The target is an arsenate reductase of the glutaredoxin-linked type, from Flavobacteriales, an enzyme that reduces arsenate to arsenite. The chain shown may be one domain of the full protein.

Target sequence: MIQIYHNPKCSKSRCALEHLKNTDKEYEVIDYLKKGVTTDELKSLLNKLQMQPIDLVRTKEAIWKELYQGKTLTDEEVIAAMVAHPQLIQRPIVVEGDKARIER

The binder is an antibody Fv, a heavy-chain and a light-chain variable domain, numbered sequentially along each chain.

Starting binder sequence: VH: QVQLVQSGAEVKKPGSSVKVSCKASGYTEDIPYINWVRQAPGQGLEWMGRVDPDDGGTDYAEKFKKRVTITADKSTSTAYMELSSLRSEDTAVYYCARFARGPYYGDYWGQGTLVTVSS VL: EIVLTQSPDFQSVTPKEKVTITCSANSAVFFIYWYQQKPDQSPKLWVHGNTNLESGVPSRFSGSGSGTDFTLTINSLEAEDAATYYCHHTWNGGSTFGGGTKVEIK

Backbone model:
Amino acid sequence: MIQIYHNPKCSKSRCALEHLKNTDKEYEVIDYLKKGVTTDELKSLLNKLQMQPIDLVRTKEAIWKELYQGKTLTDEEVIAAMVAHPQLIQRPIVVEGDKARIER
Amino acid sequence: QVQLVQSGAEVKKPGSSVKVSCKASGYTEDIPYINWVRQAPGQGLEWMGRVDPDDGGTDYAEKFKKRVTITADKSTSTAYMELSSLRSEDTAVYYCARFARGPYYGDYWGQGTLVTVSS
Amino acid sequence: EIVLTQSPDFQSVTPKEKVTITCSANSAVFFIYWYQQKPDQSPKLWVHGNTNLESGVPSRFSGSGSGTDFTLTINSLEAEDAATYYCHHTWNGGSTFGGGTKVEIK
Repeated sequence: MIQIYHNPKCSKSRCALEHLKNTDKEYEVIDYLKKGVTTDELKSLLNKLQMQPIDLVRTKEAIWKELYQGKTLTDEEVIAAMVAHPQLIQRPIVVEGDKARIER
Repeated sequence: QVQLVQSGAEVKKPGSSVKVSCKASGYTEDIPYINWVRQAPGQGLEWMGRVDPDDGGTDYAEKFKKRVTITADKSTSTAYMELSSLRSEDTAVYYCARFARGPYYGDYWGQGTLVTVSS
Repeated sequence: EIVLTQSPDFQSVTPKEKVTITCSANSAVFFIYWYQQKPDQSPKLWVHGNTNLESGVPSRFSGSGSGTDFTLTINSLEAEDAATYYCHHTWNGGSTFGGGTKVEIK
């Protein structure tokens, strides 16, 4: 089972979903902006991606600049920021078993 | 693919300034931070600061923030590090670098620029 | 501000013996990275995400640790492993390196 963390307003996310539709593999679409993500879910994603928390953040987002720019955050606080504001999470994320990737 | 090419070695007098350039080739649309790291002879690596080439945003190490200015020119894909009020202790190799960021950005370092500060 | 403290600063080790390098952070971090640097060269990423060897890194190297305490181990030192090793971390406001550990062949 493949999971795609999908944002329908993002062209790269739409492209990644179209590629999955053209495969024989089963997949699940996760609307993370509506559903949200838990801390444990996000930590699992970071381990599968092999990315530091700050590397998963879309730091160009207005809400990041408004709330967090200029502050020194621990990794746990960066994770909490993405949990509180899912739009900060890089997308799309494709999860297959123990591995994950961000489609570019 | 991605290469960081730095300007050549410089010899400077105490009290002057130096500006080192770092030109990147092979940039993608999502350009990560360009970092500056120095290494004095026989010493360790010191992170100095970084710039986001997209919006010019910077972060500086506390040790350097009163004397360092890091900028980027998006149109030429070039970052600059300027260190003012030079002292003999500033003699070092200065590197620009893009640090690894998961599987999407490899780890890339410039060749280093030797700056020698002597009277 | 995150501070990484490496130990020891220097080791002179007999070939085939084990090398252990530690890196301690002043607060918990999710991942650290290890770099290898040889004289007159730029640093090379050696281990990412605490434990994952970069391509071409010999299996005698291993990384371990979590939270505040991390270790790089060379289980049987070869001559080509003589280098200085740095731990590294990036957070939202900056980046930092440990002080380095120089490893020499005795």

The site mixes two characters. One side is basic, with K60 and R104 of the target facing the heavy chain. The other is greasier: L46, P53 and I79 form a patch for the light chain, beside a polar stretch around Q50 and Q52. In the starting model, heavy-chain D30, D52 and D54 pair with the basic residues, heavy-chain R101 reaches D55, and light-chain F30 and F31 cover the patch and the glutamines.

Every structure and every outcome here is computed, not measured. Each variant is compared with the baseline, the best design so far.

### Light-chain G49V and T90M

Does combining G49V and T90M in the light chain strengthen how the binder holds onto the target? In the baseline, G49 grazes target Q50, and T90 lightly touches Q52 and I54.

No, binding is predicted to get much weaker, so the baseline stays. Neither new side chain settles into a reliable position in the model. A likely reason is size: both replacements are bulkier, at places where the originals make only light contact.

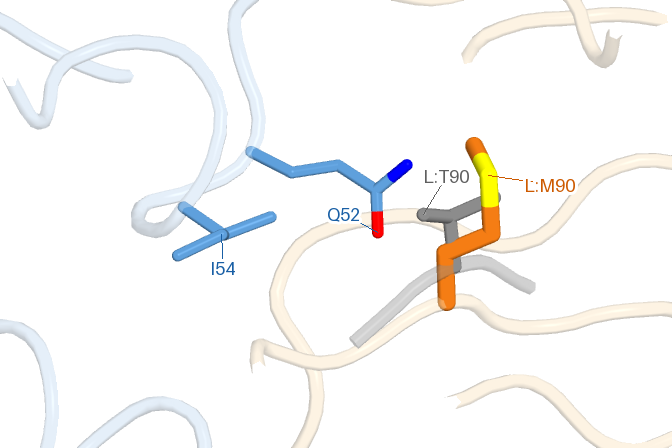
Light-chain T90M beside target residues Q52 and I54, with the old side chain in gray, the new one in orange and the target's residues in blue. Only one of the repeated predictions is pictured each time, with dashes for its possible hydrogen bonds; some don't hold up in repeat predictions, and the text doesn't count them.

### Light-chain T90F and W91Y

Tell me whether T90F with W91Y, both in the light chain, affects how the binder binds the target. T90 has its slight contact with Q52 and I54, while W91 skims I54, T72 and L73.

It seems to: binding is predicted to weaken, and the baseline is kept. F90 now lies against Q52 and Y91 against T72, yet light-chain H89 loses its hydrogen bond to Q52. That loss may contribute, but the contacts don't settle the matter.

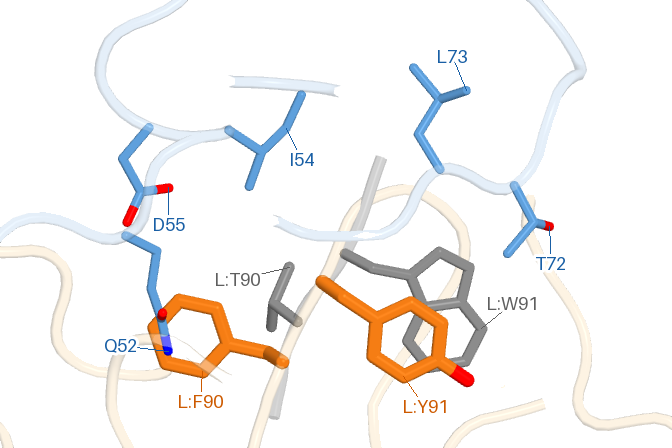
Light-chain W91Y and T90F near target residues Q52, I54, D55, T72 and L73.

### Heavy-chain D52W

Predict the consequence of heavy-chain D52W for target engagement. D52 forms a salt bridge with target K60.

Probably much weaker engagement, and the baseline is unchanged. The model can't place W52 with any certainty. This substitution stands alone, so the drop belongs to it. The likely reason is charge: tryptophan can't replace an acid that pairs with a lysine.

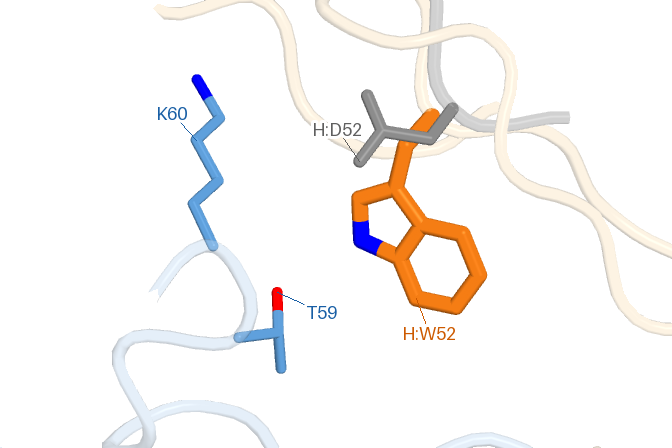
Heavy-chain D52W near target residues T59 and K60.

### Light-chain F30I and W91G

Does pairing F30I with W91G in the light chain strengthen the binder's hold? F30 covers K43, L46, N47, P53, D75 and I79, and its backbone hydrogen-bonds to D75. W91 has only its glancing contacts.

No, binding is predicted to stay roughly where it was, and the baseline carries on. I30 keeps P53, D75, I79 and the backbone bond, but gives up K43, L46 and N47. Isoleucine is still greasy, which may be why the patch tolerates it, though W91G could be masking a cost.

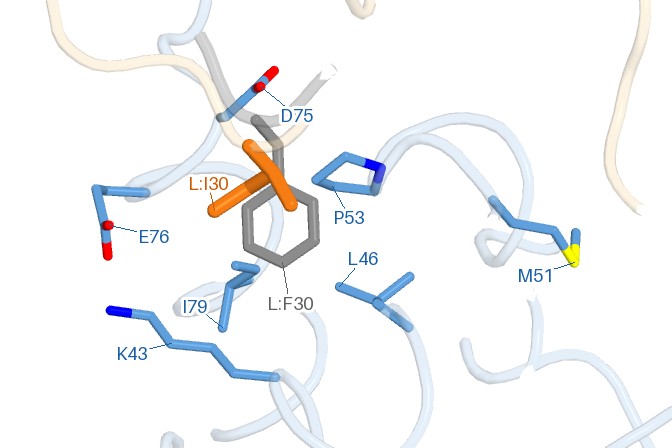
Light-chain F30I near target residues K43, L46, M51, P53, D75, E76 and I79.

### Heavy-chain D55E and light-chain F31M

Tell me whether heavy-chain D55E together with light-chain F31M affects how the binder binds the target. D55 only brushes K60 and K65, while F31 rests on Q50, M51 and Q52.

It seems to: binding is predicted to improve, and this variant becomes the baseline. E55 now lies along K60 and forms a salt bridge with K65, and M31 keeps all three of F31's neighbors. Glutamate's extra length probably helps it reach K65, but the two substitutions can't be credited separately.

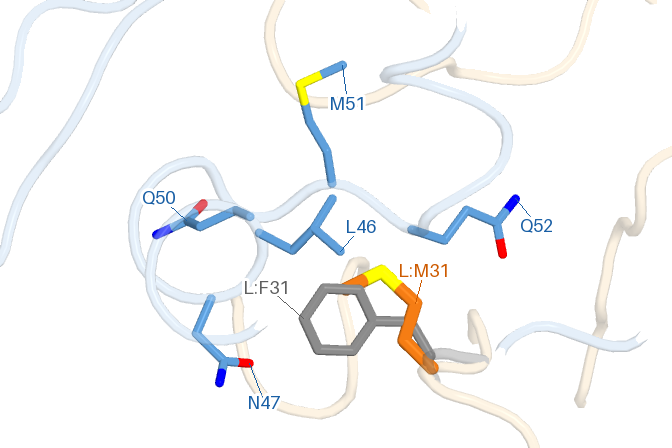
Light-chain F31M near target residues L46, N47, Q50, M51 and Q52.

### Heavy-chain R101N and light-chain V29I

Predict the consequence of heavy-chain R101N plus light-chain V29I for target engagement. In the new baseline, the R101 side chain hydrogen-bonds to the backbone of target D55 and V57 and packs against D55. V29 makes slight contact with D75.

Probably weaker engagement, so the baseline holds. N101 still leans on D55 but loses both hydrogen bonds, while I29 touches D75 much as valine did. Asparagine is shorter than arginine and uncharged, a plausible reason for the loss.

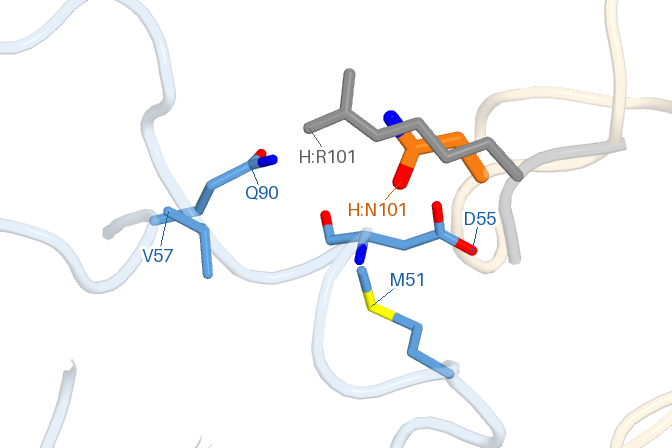
Heavy-chain R101N near target residues M51, D55, V57 and Q90.

### Heavy-chain Y105K and light-chain T90N

Does heavy-chain Y105K, made along with light-chain T90N, strengthen how the binder holds onto the target? Y105 hydrogen-bonds to target R104, and the backbone of T90 bonds to Q52.

No, binding is predicted to get much weaker, and the baseline remains. K105 loses R104 and only grazes L49, while N90 keeps the backbone bond. Putting a positive charge near a target arginine is a likely problem, though T90N may share the blame.

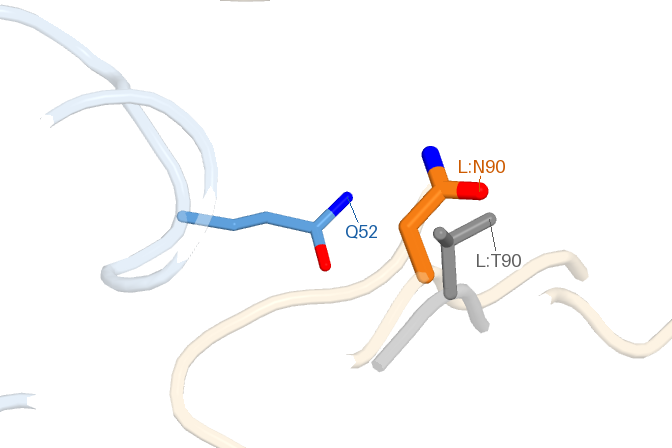
Light-chain T90N near target residue Q52.

### Light-chain F30Y

Tell me whether light-chain F30Y affects how the binder binds the target. F30 now packs against L46, N47, P53 and D75, with its backbone bonded to D75.

It seems to: binding is predicted to weaken, and the baseline stays. Y30 gains a hydrogen bond to the backbone of K43 but no longer packs on N47. Perhaps the added polar group sits poorly in a largely greasy patch, and the new bond doesn't make up for it.

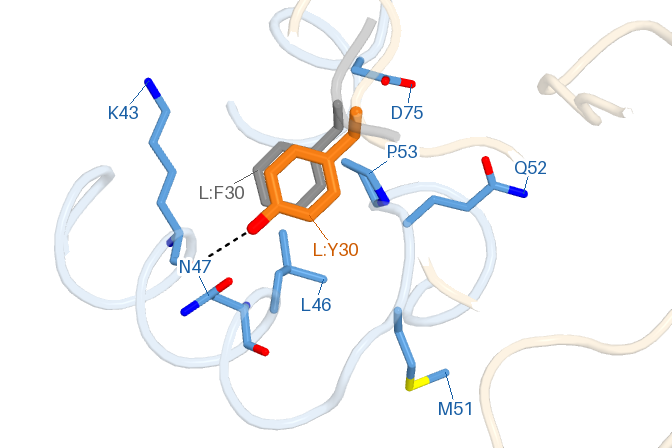
Light-chain F30Y near target residues K43, L46, N47, M51, Q52, P53 and D75.

### Heavy-chain E55L and Y104L

Predict the consequence of E55L and Y104L, both in the heavy chain, for target engagement. E55 packs along K60 and pairs with K65, while Y104 covers target R101 and I102.

Probably much weaker engagement, so the baseline is retained. L55 still touches K60 but has no salt bridge to K65, and L104 shifts to I102 and R104. Losing a negative charge beside two lysines is a reasonable suspect, although the leucine at 104 can't be ruled out.

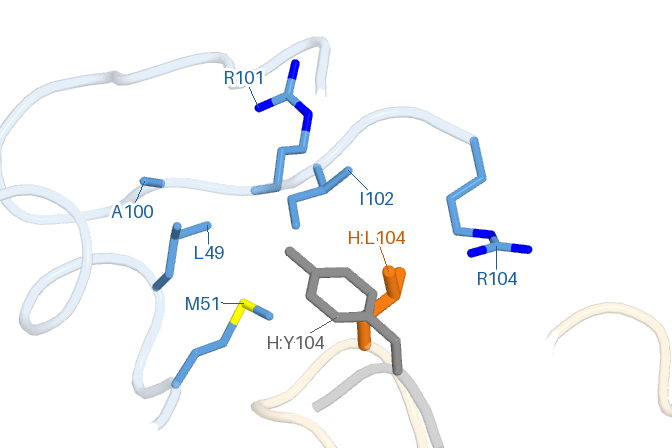
Heavy-chain Y104L near target residues L49, M51, A100, R101, I102 and R104.

### Light-chain F30M

Does light-chain F30M strengthen the binder's grip? F30 still fills the patch formed by L46, N47, P53 and D75.

No, binding is predicted to get much weaker, and the baseline is unchanged. M30 has no dependable position in the model. Loss of the aromatic ring can't be the whole story, because F30I, paired with W91G, came out about level. Methionine's greater flexibility may matter here.

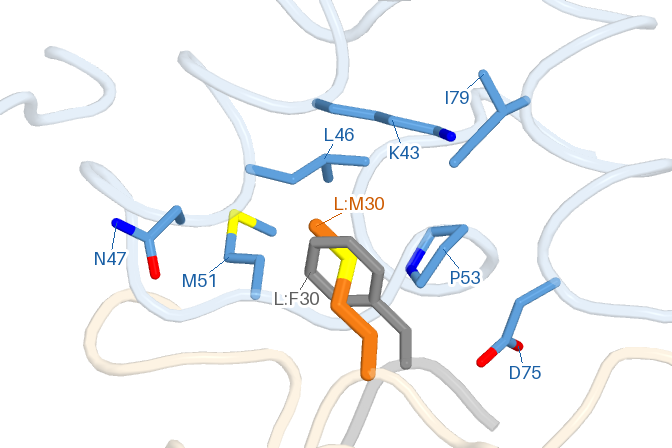
Light-chain F30M near target residues K43, L46, N47, M51, P53, D75 and I79.

### Light-chain M31T

Tell me whether light-chain M31T affects how the binder binds the target. M31 lies across Q50, M51 and Q52.

It seems to: binding is predicted to weaken, and the baseline stands. T31 reaches only Q52. Threonine is shorter and less greasy than methionine, so it probably covers too little of this stretch.

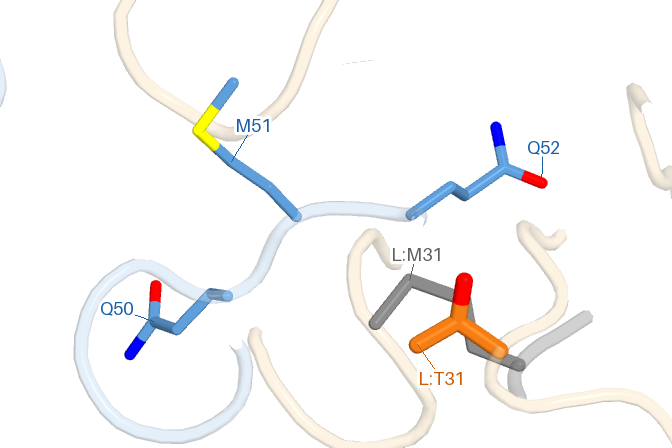
Light-chain M31T near target residues Q50, M51 and Q52.

### Heavy-chain E55D and G102K

Predict the consequence of heavy-chain E55D with G102K for target engagement. E55 holds K60 and K65, and G102 lightly touches Q50, M51 and D55.

Probably weaker engagement, so the baseline is kept. D55 retains the K65 salt bridge but loses its packing on K60, and K102 makes only slight contact with Q50 and M51. The shorter acid may cover less of the lysine pair, but the added lysine could be equally responsible.

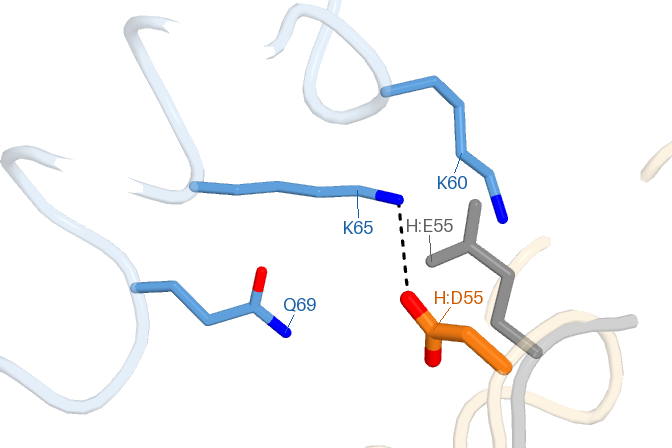
Heavy-chain E55D near target residues K60, K65 and Q69.

### Heavy-chain Y104G and light-chain N92S

Does heavy-chain Y104G combined with light-chain N92S strengthen how the binder holds onto the target? Y104 packs on target R101 and I102. N92 sits against I54, T72 and L73, and its side chain bonds to the backbone of K71 and L73.

Yes, it is predicted to strengthen binding by a large margin, and it becomes the baseline. The backbone of G104 bonds to R104, and S92 keeps I54, L73 and the bond to L73's backbone. Elsewhere, the backbones of light-chain N50 and T51 gain bonds to Q50. Smaller side chains may allow a closer fit, but nothing here separates the two substitutions.

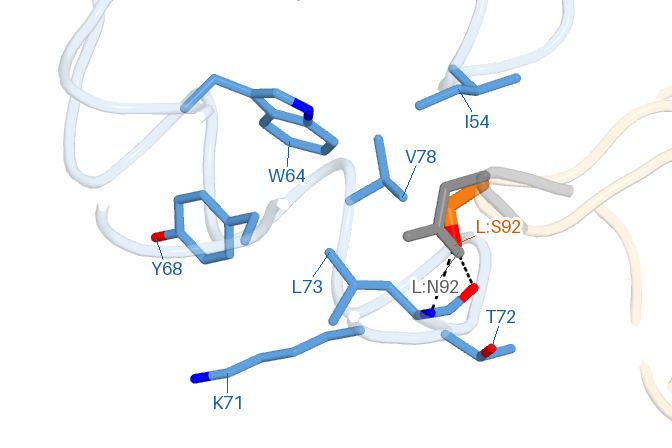
Light-chain N92S near target residues I54, W64, Y68, K71, T72, L73 and V78.

### Heavy-chain D30E and D54N

Tell me whether D30E plus D54N, both in the heavy chain, affects how the binder binds the target. D30 makes slight contact with R104, and D54 forms a salt bridge with K60.

It seems to: binding is predicted to weaken greatly, and the baseline stays. E30 and N54 each only graze K60. Asparagine has no charge to pair with the lysine, which probably hurts, though D30E may add to the damage.

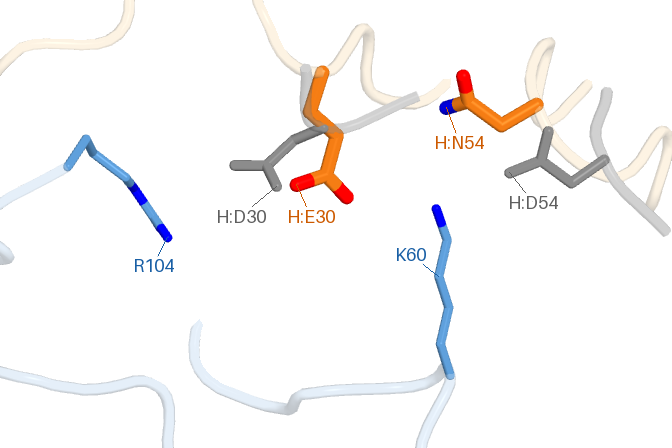
Heavy-chain D30E and D54N near target residues K60 and R104.

### Light-chain G93N

Predict the consequence of light-chain G93N for target engagement. G93 has no steady contact with the target.

Probably stronger engagement, and this variant becomes the baseline. N93 packs on G70, K71 and T72, and its side chain hydrogen-bonds to T72 and to the backbone of G70. Heavy-chain D30 also gains a salt bridge with K12. The likely reason is that asparagine brings a polar side chain where glycine has none.

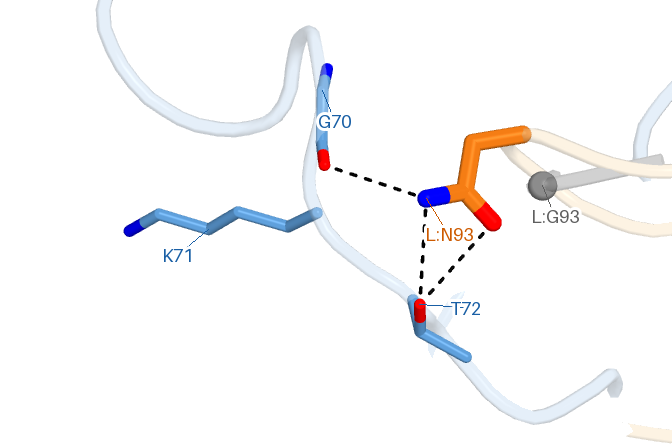
Light-chain G93N near target residues G70, K71 and T72.

### The final design

That last variant is the best overall, predicted to bind far better than the start. It carries heavy-chain D55E and Y104G, and light-chain F31M, N92S and G93N.

Final binder sequence: VH: QVQLVQSGAEVKKPGSSVKVSCKASGYTEDIPYINWVRQAPGQGLEWMGRVDPDEGGTDYAEKFKKRVTITADKSTSTAYMELSSLRSEDTAVYYCARFARGPGYGDYWGQGTLVTVSS VL: EIVLTQSPDFQSVTPKEKVTITCSANSAVFMIYWYQQKPDQSPKLWVHGNTNLESGVPSRFSGSGSGTDFTLTINSLEAEDAATYYCHHTWSNGSTFGGGTKVEIK

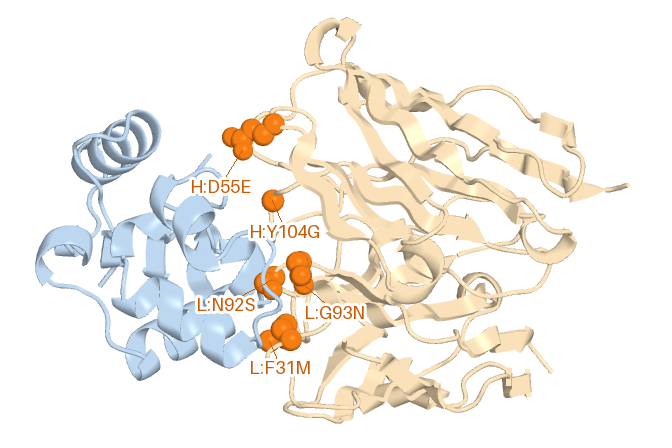
The whole final complex, with the target in pale blue, the binder in pale orange, and side chains that differ from the start shown as orange spheres.

### What this target wants from a binder

The predictions favor acids on the heavy chain facing the target's lysines: D52 and D54 for K60, E55 for K65, and E29 and D30 for K12. The case is clearest at 52, tested alone; at 30, 54 and 55, substitutions came in pairs. Heavy-chain R101 suits target D55, and Y105 suits R104, where a lysine looks like a poor choice.

On the light chain, position 30 favors phenylalanine against L46 and P53. Tyrosine and methionine both fare worse there, and isoleucine is tested only alongside W91G. Position 31 wants a long, greasy side chain over Q50, M51 and Q52, not threonine. Position 93 rewards a polar side chain that can reach G70 and T72. T90 is best left alone, though every change there came with another. Small residues at heavy-chain 104 and light-chain 92 look favorable as a pair, with their separate shares unknown.

The main things to avoid are removing negative charge opposite the lysines and swapping the light chain's well-packed side chains for ones that cover less or settle poorly.